The target is a phenylacetic acid degradation protein from Pseudomonadota.

Target sequence: MGPGAVLRGDFGRIVMERESNLQDNCVVHTGPDHDTVMEEHAHIGHGAVLHYCRIGRDALVGMNAVVMDDAVIGERTIVAAMSFVRIGAQIPAGVLVTGAPARVVRELTEADLAGKRLGTRLYVELARRCLAGLEPVAPLPAVEAGRRRTHWEVLVRPAPDRQIP

Starting binder: SNMEIKVNHEGADRVIIEFHKDGTVTITIEYEDGKTVTVTIIPDDENNEITVVVSDAEGDPPTITVRFNGKEFTIEIDPDGTVTKTH

Backbone model:
Amino acid sequence: MGPGAVLRGDFGRIVMERESNLQDNCVVHTGPDHDTVMEEHAHIGHGAVLHYCRIGRDALVGMNAVVMDDAVIGERTIVAAMSFVRIGAQIPAGVLVTGAPARVVRELTEADLAGKRLGTRLYVELARRCLAGLEPVAPLPAVEAGRRRTHWEVLVRPAPDRQIP
Amino acid sequence: SNMEIKVNHEGADRVIIEFHKDGTVTITIEYEDGKTVTVTIIPDDENNEITVVVSDAEGDPPTITVRFNGKEFTIEIDPDGTVTKTH
């Protein structure tokens, strides 16, 4: 969990399963009778907003995407950056969704998933070298080192003032 | 009352943060070897203070930062379960 990420709860649980990753400036909110869940290996990109939802195993939520109440993101699915996933949306496993409102664009292949993992690692390496000029780096191994230090920020708020009995 | 929590942990298998109706927050960190750390944070809105209760401290000690009503508390838990709260 990166700097500036904000976790908020209103009588609920936030669950981060093994190796889930919550990047900088994310807002994660949970509420009454809800768990907001990031399942194993879920990756939540910078600035994303998660609201009372479930992010499936190995799913990727792109930068600044918004996932609303009761939405379920299927395993291995990619929510493109800046997408808006509507309240209650049940997104299938293994698809690409994009837009506001988000729509399924296509199914992901194993090649797409492998390229995503490799591209993510290559992108990190390129970011470290951007100041010296762009230079493509040879593909890294598909598997990163298993464990990584994680920082989580949790923000707790009282129940909303406008709660209706 | 607003309570913002940061938890820094290494090697955790699962982190569960539960926000209770009475305003308390329970943080459970589960490790692969079956060890746990359980921390309960109890707000005192009247005095803008928090009380920290550790009920398990078998795992690696976490560092927890709590912001509550504009005040920031750093909570360090020693391997023997001793809690240091600094403001």

Every structure and every change in binding described here is a computed prediction, not a measurement.

Predicted binding of the target improves after A12D. The original alanine, in a binder loop, has no steady contact with the target, while the aspartate hydrogen-bonds through its backbone to target R18. The binder shifts, and its R14, E30 and Y31 also reach R18, although its D13 loses a backbone bond to that residue and its F19 leaves target G9. Because the new bond uses the backbone, the gain may come from a better-seated loop rather than from the added charge. A12D is kept, and this mutant becomes the best design so far.

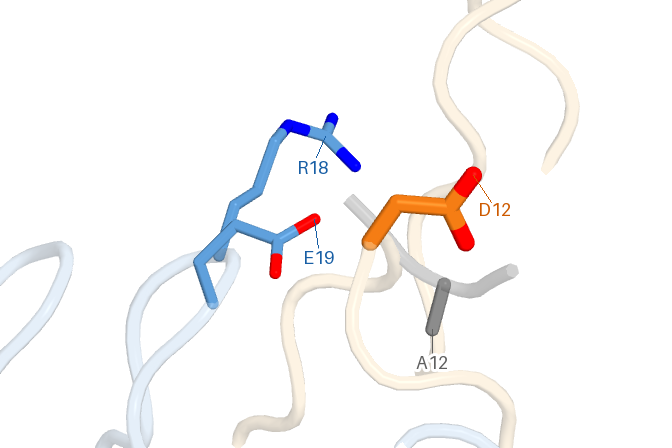
A12D near target R18 and E19, with the old side chain in gray, the new one in orange and target residues in blue. Only one of the repeated predictions is pictured each time, with dashes for its possible hydrogen bonds; the description keeps to bonds found in a majority of the models.

With R14M+E18Y, the binder is predicted to grip the target far worse. Both positions lie in the binder's second strand, where R14 forms a salt bridge with target E17 and rests against target R18, and E18 lies against target R13. The mutant cannot be placed on the target reliably. Removing two charges that each face an opposite charge is a plausible cause, but their shares cannot be separated. Both edits are dropped.

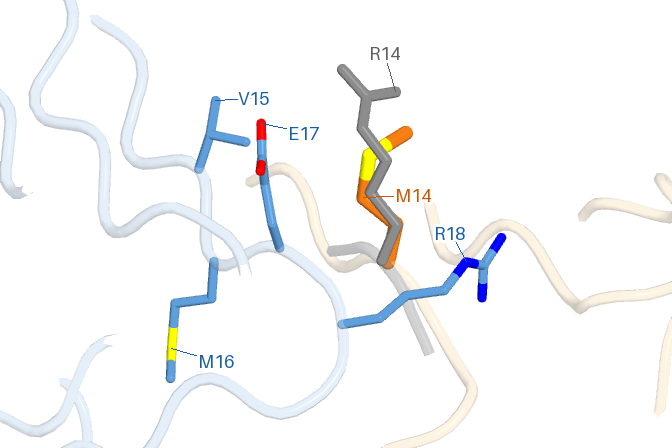
R14M beside target V15, M16, E17 and R18.

Introducing F19Q is expected to lower binding. Binder F19, further along the second strand, bonds through its backbone to target G12 and sets its ring against target I14, T30 and V156. Glutamine keeps the backbone bond and adds a bond and a contact with target F11, while binder D12 gains a backbone bond to target E19. The ring's contacts are lost, however, and the extra hydrogen bonds apparently cannot make up for uncovering this largely nonpolar patch. F19 stays.

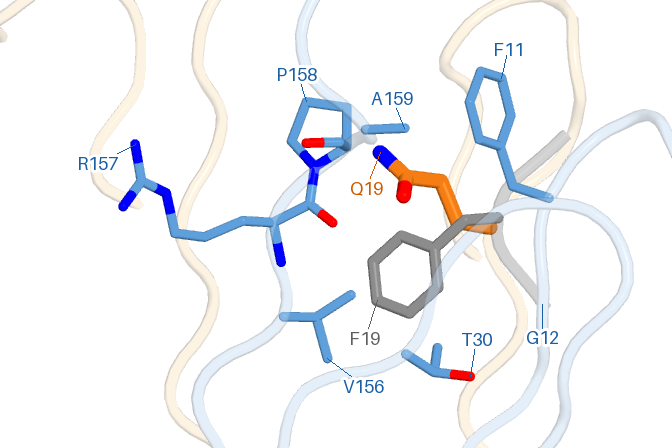
F19Q among target F11, G12, T30 and V156 to A159.

My read on R14D+F19Q+K21F is a large predicted loss in affinity. No convincing complex emerges. F19Q alone costs less than this, so the other edits probably add damage. R14D puts a negative charge where the binder pairs with acidic target E17, and K21F replaces a loop lysine that lies against target F11. Charge repulsion is an appealing explanation, but neither edit is isolated, and the mutant is discarded.

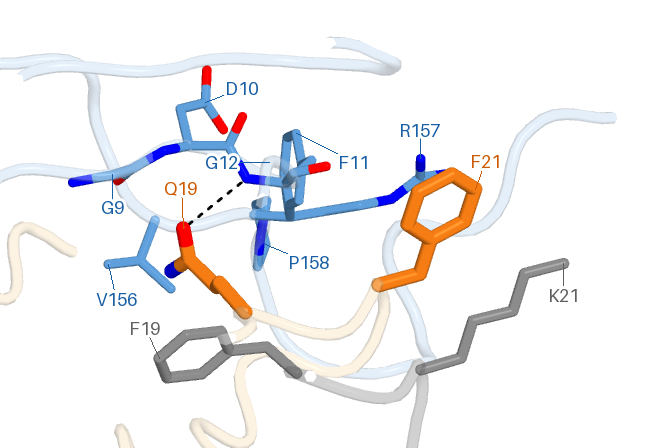
F19Q and K21F near target G9 to G12 and V156 to P158.

Modelled binding remains comparable after R14K. Like arginine, lysine lies along target E17 and forms a salt bridge with it, though it no longer touches target R18. This suggests that a long, positively charged side chain serves the position and that arginine's extra contact is dispensable. With nothing gained, the best design so far keeps R14.

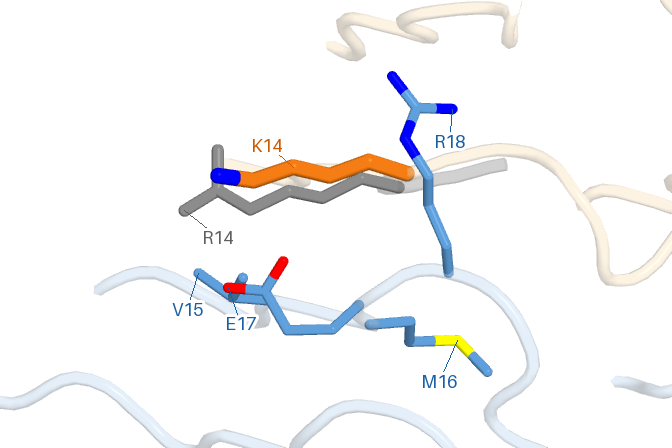
R14K alongside target V15 to R18.

With I17R+E32L, the modelled grip on the target is far worse. Binder I17 pairs its backbone with target I14, as neighbouring strands do in a sheet, while binder E32, in a loop, only grazes target R18. The mutant has no dependable binding arrangement. Arginine would bring a charge close to nonpolar target residues such as I14 and V156, which seems the likelier problem, although E32L may contribute. Neither edit is kept.

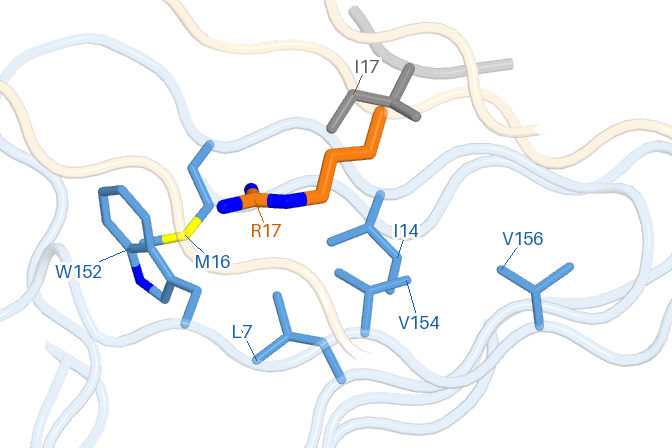
I17R facing target L7, I14, M16, W152, V154 and V156.

Introducing E4Y+F19H is predicted to lower binding. In the binder's first strand, tyrosine 4 rests on target L155 just as glutamate does. Histidine 19 retains the backbone bond to target G12 and the contact with V156, and adds a hydrogen bond to the backbone of target R157, but it leaves I14 and T30. Binder N2 and K6 pick up contacts with target L155 and H151. The result resembles F19Q, with a polar replacement covering less of the patch, though E4Y may share the blame. Both are set aside.

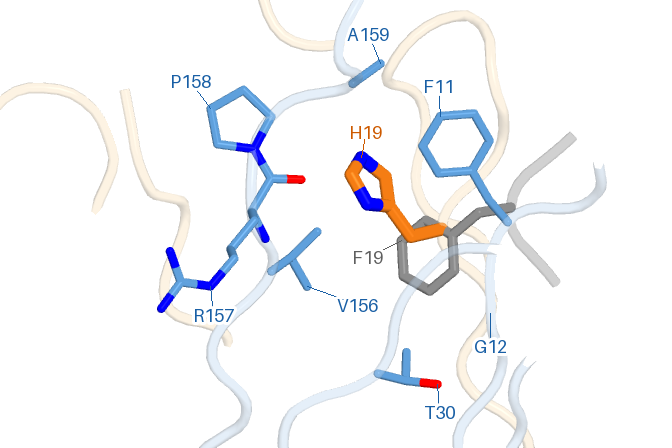
F19H surrounded by target F11, G12, T30 and V156 to A159.

For K6P+D12A+K21E, the prediction is a steep drop in affinity. The binder finds no trustworthy placement. Proline removes the salt bridge between binder K6 and target E153 and, lacking a backbone NH, tends to disrupt a strand. D12A reverses the earlier gain near target R18, and K21E changes the residue lying against target F11. Any of these could hurt, and all are rejected.

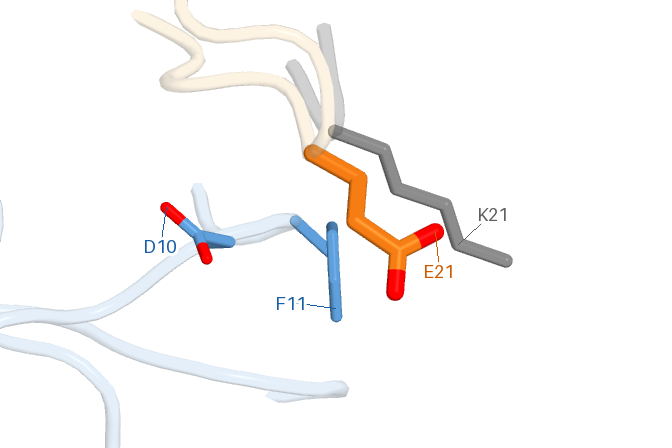
K21E near target D10 and F11, with the mutant laid onto the earlier design's pose.

Computed binding deteriorates after F19M. Methionine preserves the backbone bond to target G12 but loses the ring's contacts with target I14, T30 and V156. The binder also moves, and its I16 comes away from target V15. Since methionine is nonpolar too, hydrophobicity alone seems insufficient here, and the broad, rigid shape of phenylalanine probably matters. F19 is retained.

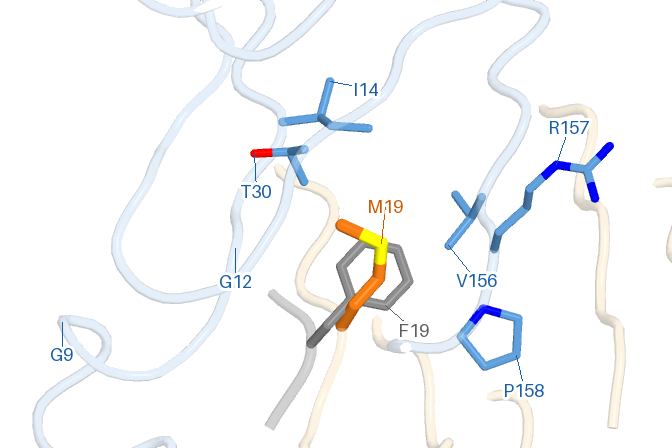
F19M near target G9, G12, I14, T30 and V156 to P158.

With E10D+E18D, the binder is predicted to grip the target better. Each edit shortens an acidic side chain by one carbon. Binder position 10, in the first strand, gives up a marginal contact with target R149, while position 18 stays against target R13 and now forms a salt bridge with it. As the binder shifts, its I16 also reaches R13, and its E4, K6 and F19 leave target L155, E153 and V156, respectively. The new charge pair may explain the gain, but neither edit is tested alone. Both carry forward in the new best design so far.

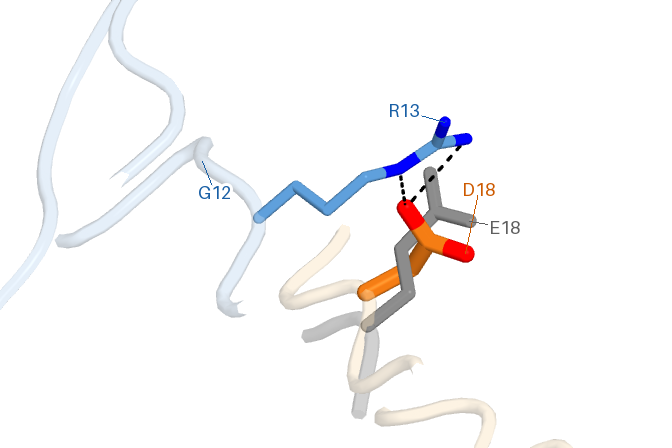
E18D next to target G12 and R13.

Introducing M3L should leave binding intact, according to the prediction. Near the start of the binder's first strand, methionine brushes target R8, and leucine is similarly peripheral to target L7 and R8. The binder repositions, its E4 forming a salt bridge with target R8 and its K6 and H9 reaching target P3 and M16. These additions bring no net benefit, a reminder that more contacts need not mean a better design. M3 stays.

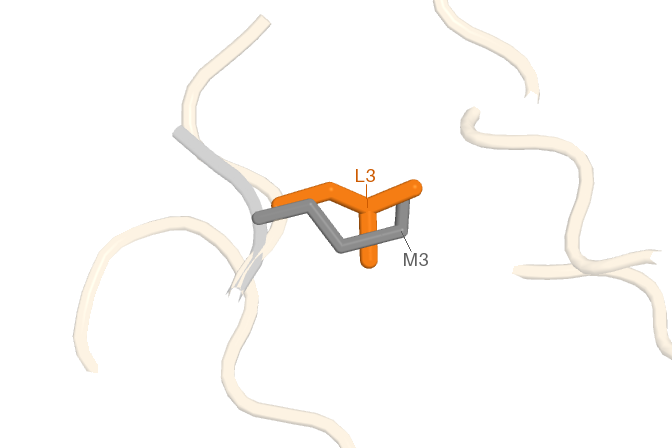
M3L, with the old binder laid onto the new pose and no target residue close enough to draw.

My read on N8T+F73W is a predicted loss in affinity. Binder N8, in the first strand, has no lasting target contact, and threonine only skims target H151 and W152. Position 73, in the binder's seventh strand, stays off the target with either side chain. The binder shifts so that its K6 forms a salt bridge with target E153 and its V7 meets target W152. These contacts do not explain the decline, and the pair is not adopted.

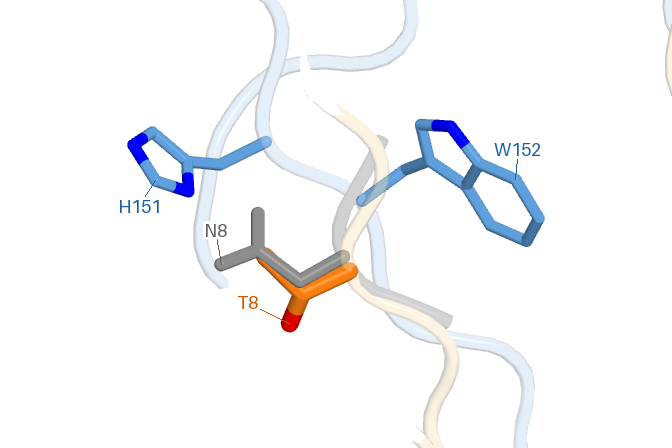
N8T near target H151 and W152, with the old binder laid onto the new pose.

Predicted binding deteriorates sharply after I17Q. Glutamine keeps the backbone bond to target I14, but the binder moves and its F19 loses target T30. The contacts explain little of so large a loss. Isoleucine is nonpolar and branched close to the backbone, which favors a strand, so it may hold this segment in shape for pairing with the target. That would also fit the earlier result with I17R+E32L. I17 is retained.

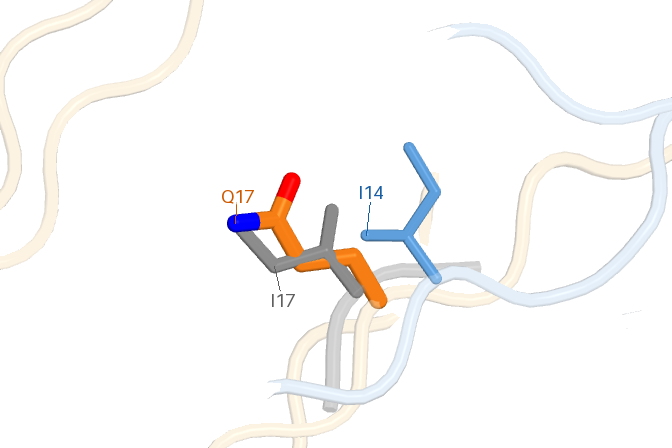
I17Q beside target I14, with the old binder laid onto the new pose.

With N8D+R14M+I17Y, the computed grip is far worse. No credible complex is found. Binder N8 has no steady contact to lose, but R14M removes the salt bridge to target E17, and I17Y puts a bulky ring where the binder's strand pairs with target I14. Both of those positions have been changed in other poorly faring mutants, yet this one cannot apportion the loss. It is discarded.

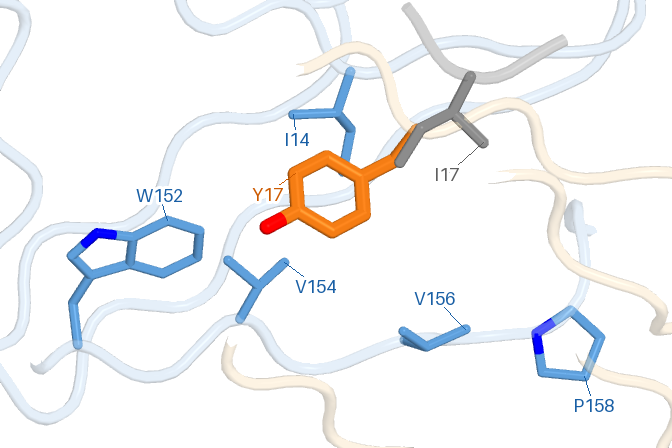
I17Y among target I14, W152, V154, V156 and P158.

Introducing K6V+N8T+F73W is predicted to raise binding greatly. Binder K6 has no steady contact in the best design so far, whereas valine sits against target E153. T8 lightly touches target H151 to E153, and W73 remains away from the interface. In the shifted complex, binder V7 and V15 both meet target W152 and binder F19 reaches target F11, while binder I16 leaves target R13 and D18 loses its salt bridge there.

N8T+F73W alone fares worse on the same parent, so K6V makes the difference, at least in their company. Valine favors strands and may help the binder's first strand lie along the target, which apparently matters more than a possible lysine salt bridge to E153. All three edits carry forward in the new best design so far.

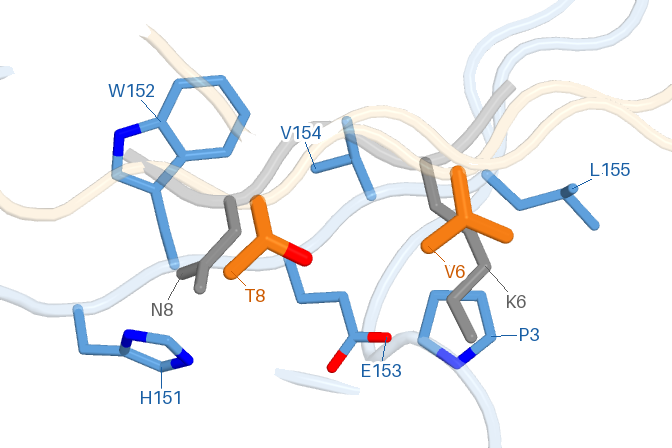
K6V and N8T near target P3 and H151 to L155, with the old binder laid onto the new pose.

For M3L+I29V+V66L, I read the prediction as a large loss in affinity. Binder M3 now rests on target P158, and leucine does the same. Positions 29 and 66, in the binder's third and sixth strands, have no steady target contact before or after. The binder shifts, but its contacts offer no explanation. M3L was neutral on an earlier design, so disturbed packing within the binder is one possibility. None of the edits is kept.

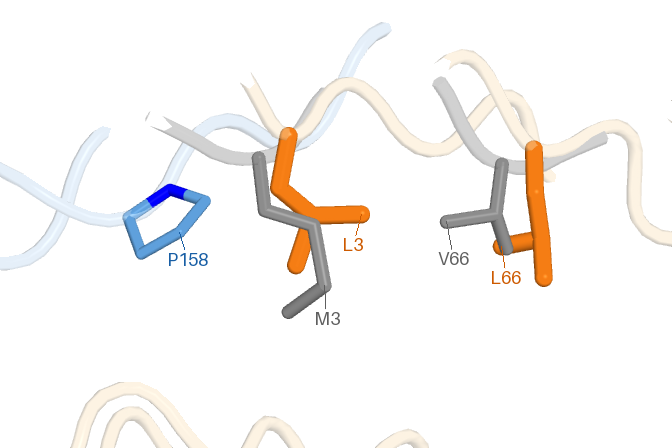
M3L and V66L, shown with target P158.

Modelled binding deteriorates markedly after V15M. Binder V15, in the second strand, pairs its backbone with target M16 and presses its side chain against target W152. Methionine keeps only the backbone bond. The binder moves, its V7 also leaving W152 and its F19 leaving target F11, and new contacts from binder D10 to target R149 and binder I17 to target L7 do not compensate. A compact valine seems to let both strands close around the tryptophan. V15 stays.

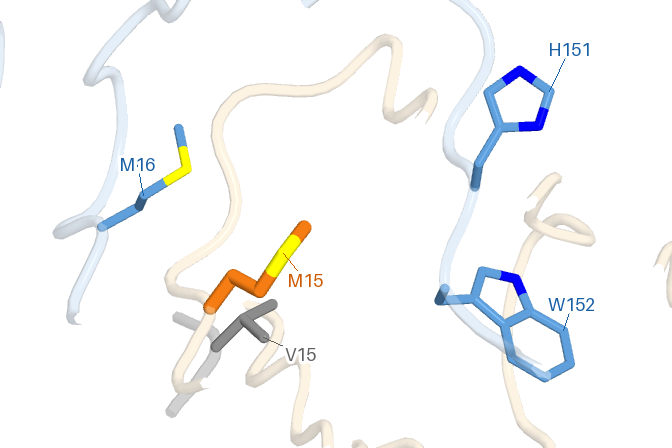
V15M near target M16, H151 and W152.

With D10V+F19M, the binder is expected to grip the target far worse. Binder D10 now touches and hydrogen-bonds to target H151, and valine loses both interactions. Methionine 19 keeps the backbone bond to target G12 and contacts with R8, G9, I14 and V156, but gives up F11, T30, R157 and P158. Binder I16 and D18 regain their hold on target R13, including the salt bridge, without rescuing the mutant. F19M hurt on its own earlier, and D10V may add to that. Both are dropped.

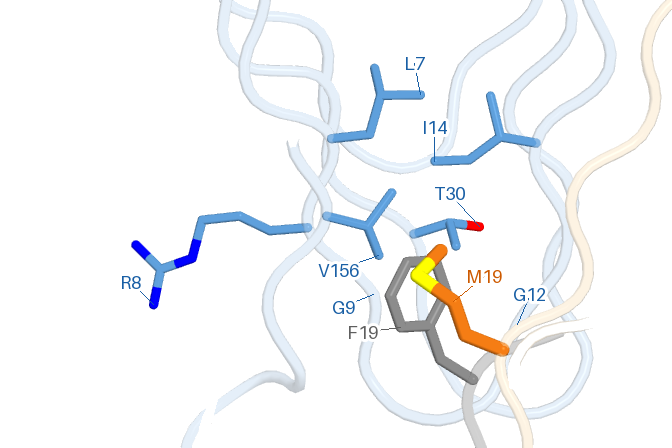
F19M among target L7 to G9, G12, I14, T30 and V156.

The best design overall carries K6V+N8T+E10D+A12D+E18D+F73W. It is predicted to bind far better than the starting binder, with a confidently modelled interface.

Final binder: SNMEIVVTHDGDDRVIIDFHKDGTVTITIEYEDGKTVTVTIIPDDENNEITVVVSDAEGDPPTITVRFNGKEWTIEIDPDGTVTKTH

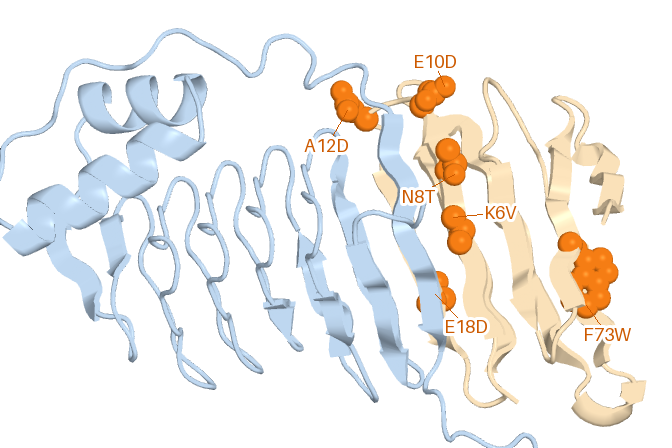
The final complex, with the target in pale blue, the binder in pale orange and side chains that differ from the start as orange spheres.

The predictions favor a binder that pairs two strands with this target through backbone hydrogen bonds. Binder I5, V7, H9 and G11 run along target V156, V154, W152 and T150, while binder D12, V15, I17 and F19 run along target E19, M16, I14 and G12. Compact, branched, nonpolar side chains suit these strands: valine at 6 against target E153, valines at 7 and 15 against target W152, and isoleucine at 17 against target V156. Position 19 does best as phenylalanine, spread across target F11, I14, T30 and V156 to P158.

Around this core, the favored binder has arginine or lysine at 14 for target E17, and aspartate at 12 in the loop. Aspartates at 10 and 18, adopted together, lie against target H151 and R13. The predictions argue against glutamine or methionine at 19, methionine at 15 and glutamine at 17. Less certainly, since these edits came with others, they argue against histidine at 19, a charged or bulky residue at 17, proline at 6 and losing the positive charge at 14. Extra salt bridges or hydrogen bonds do not appear to repay a poorer nonpolar fit.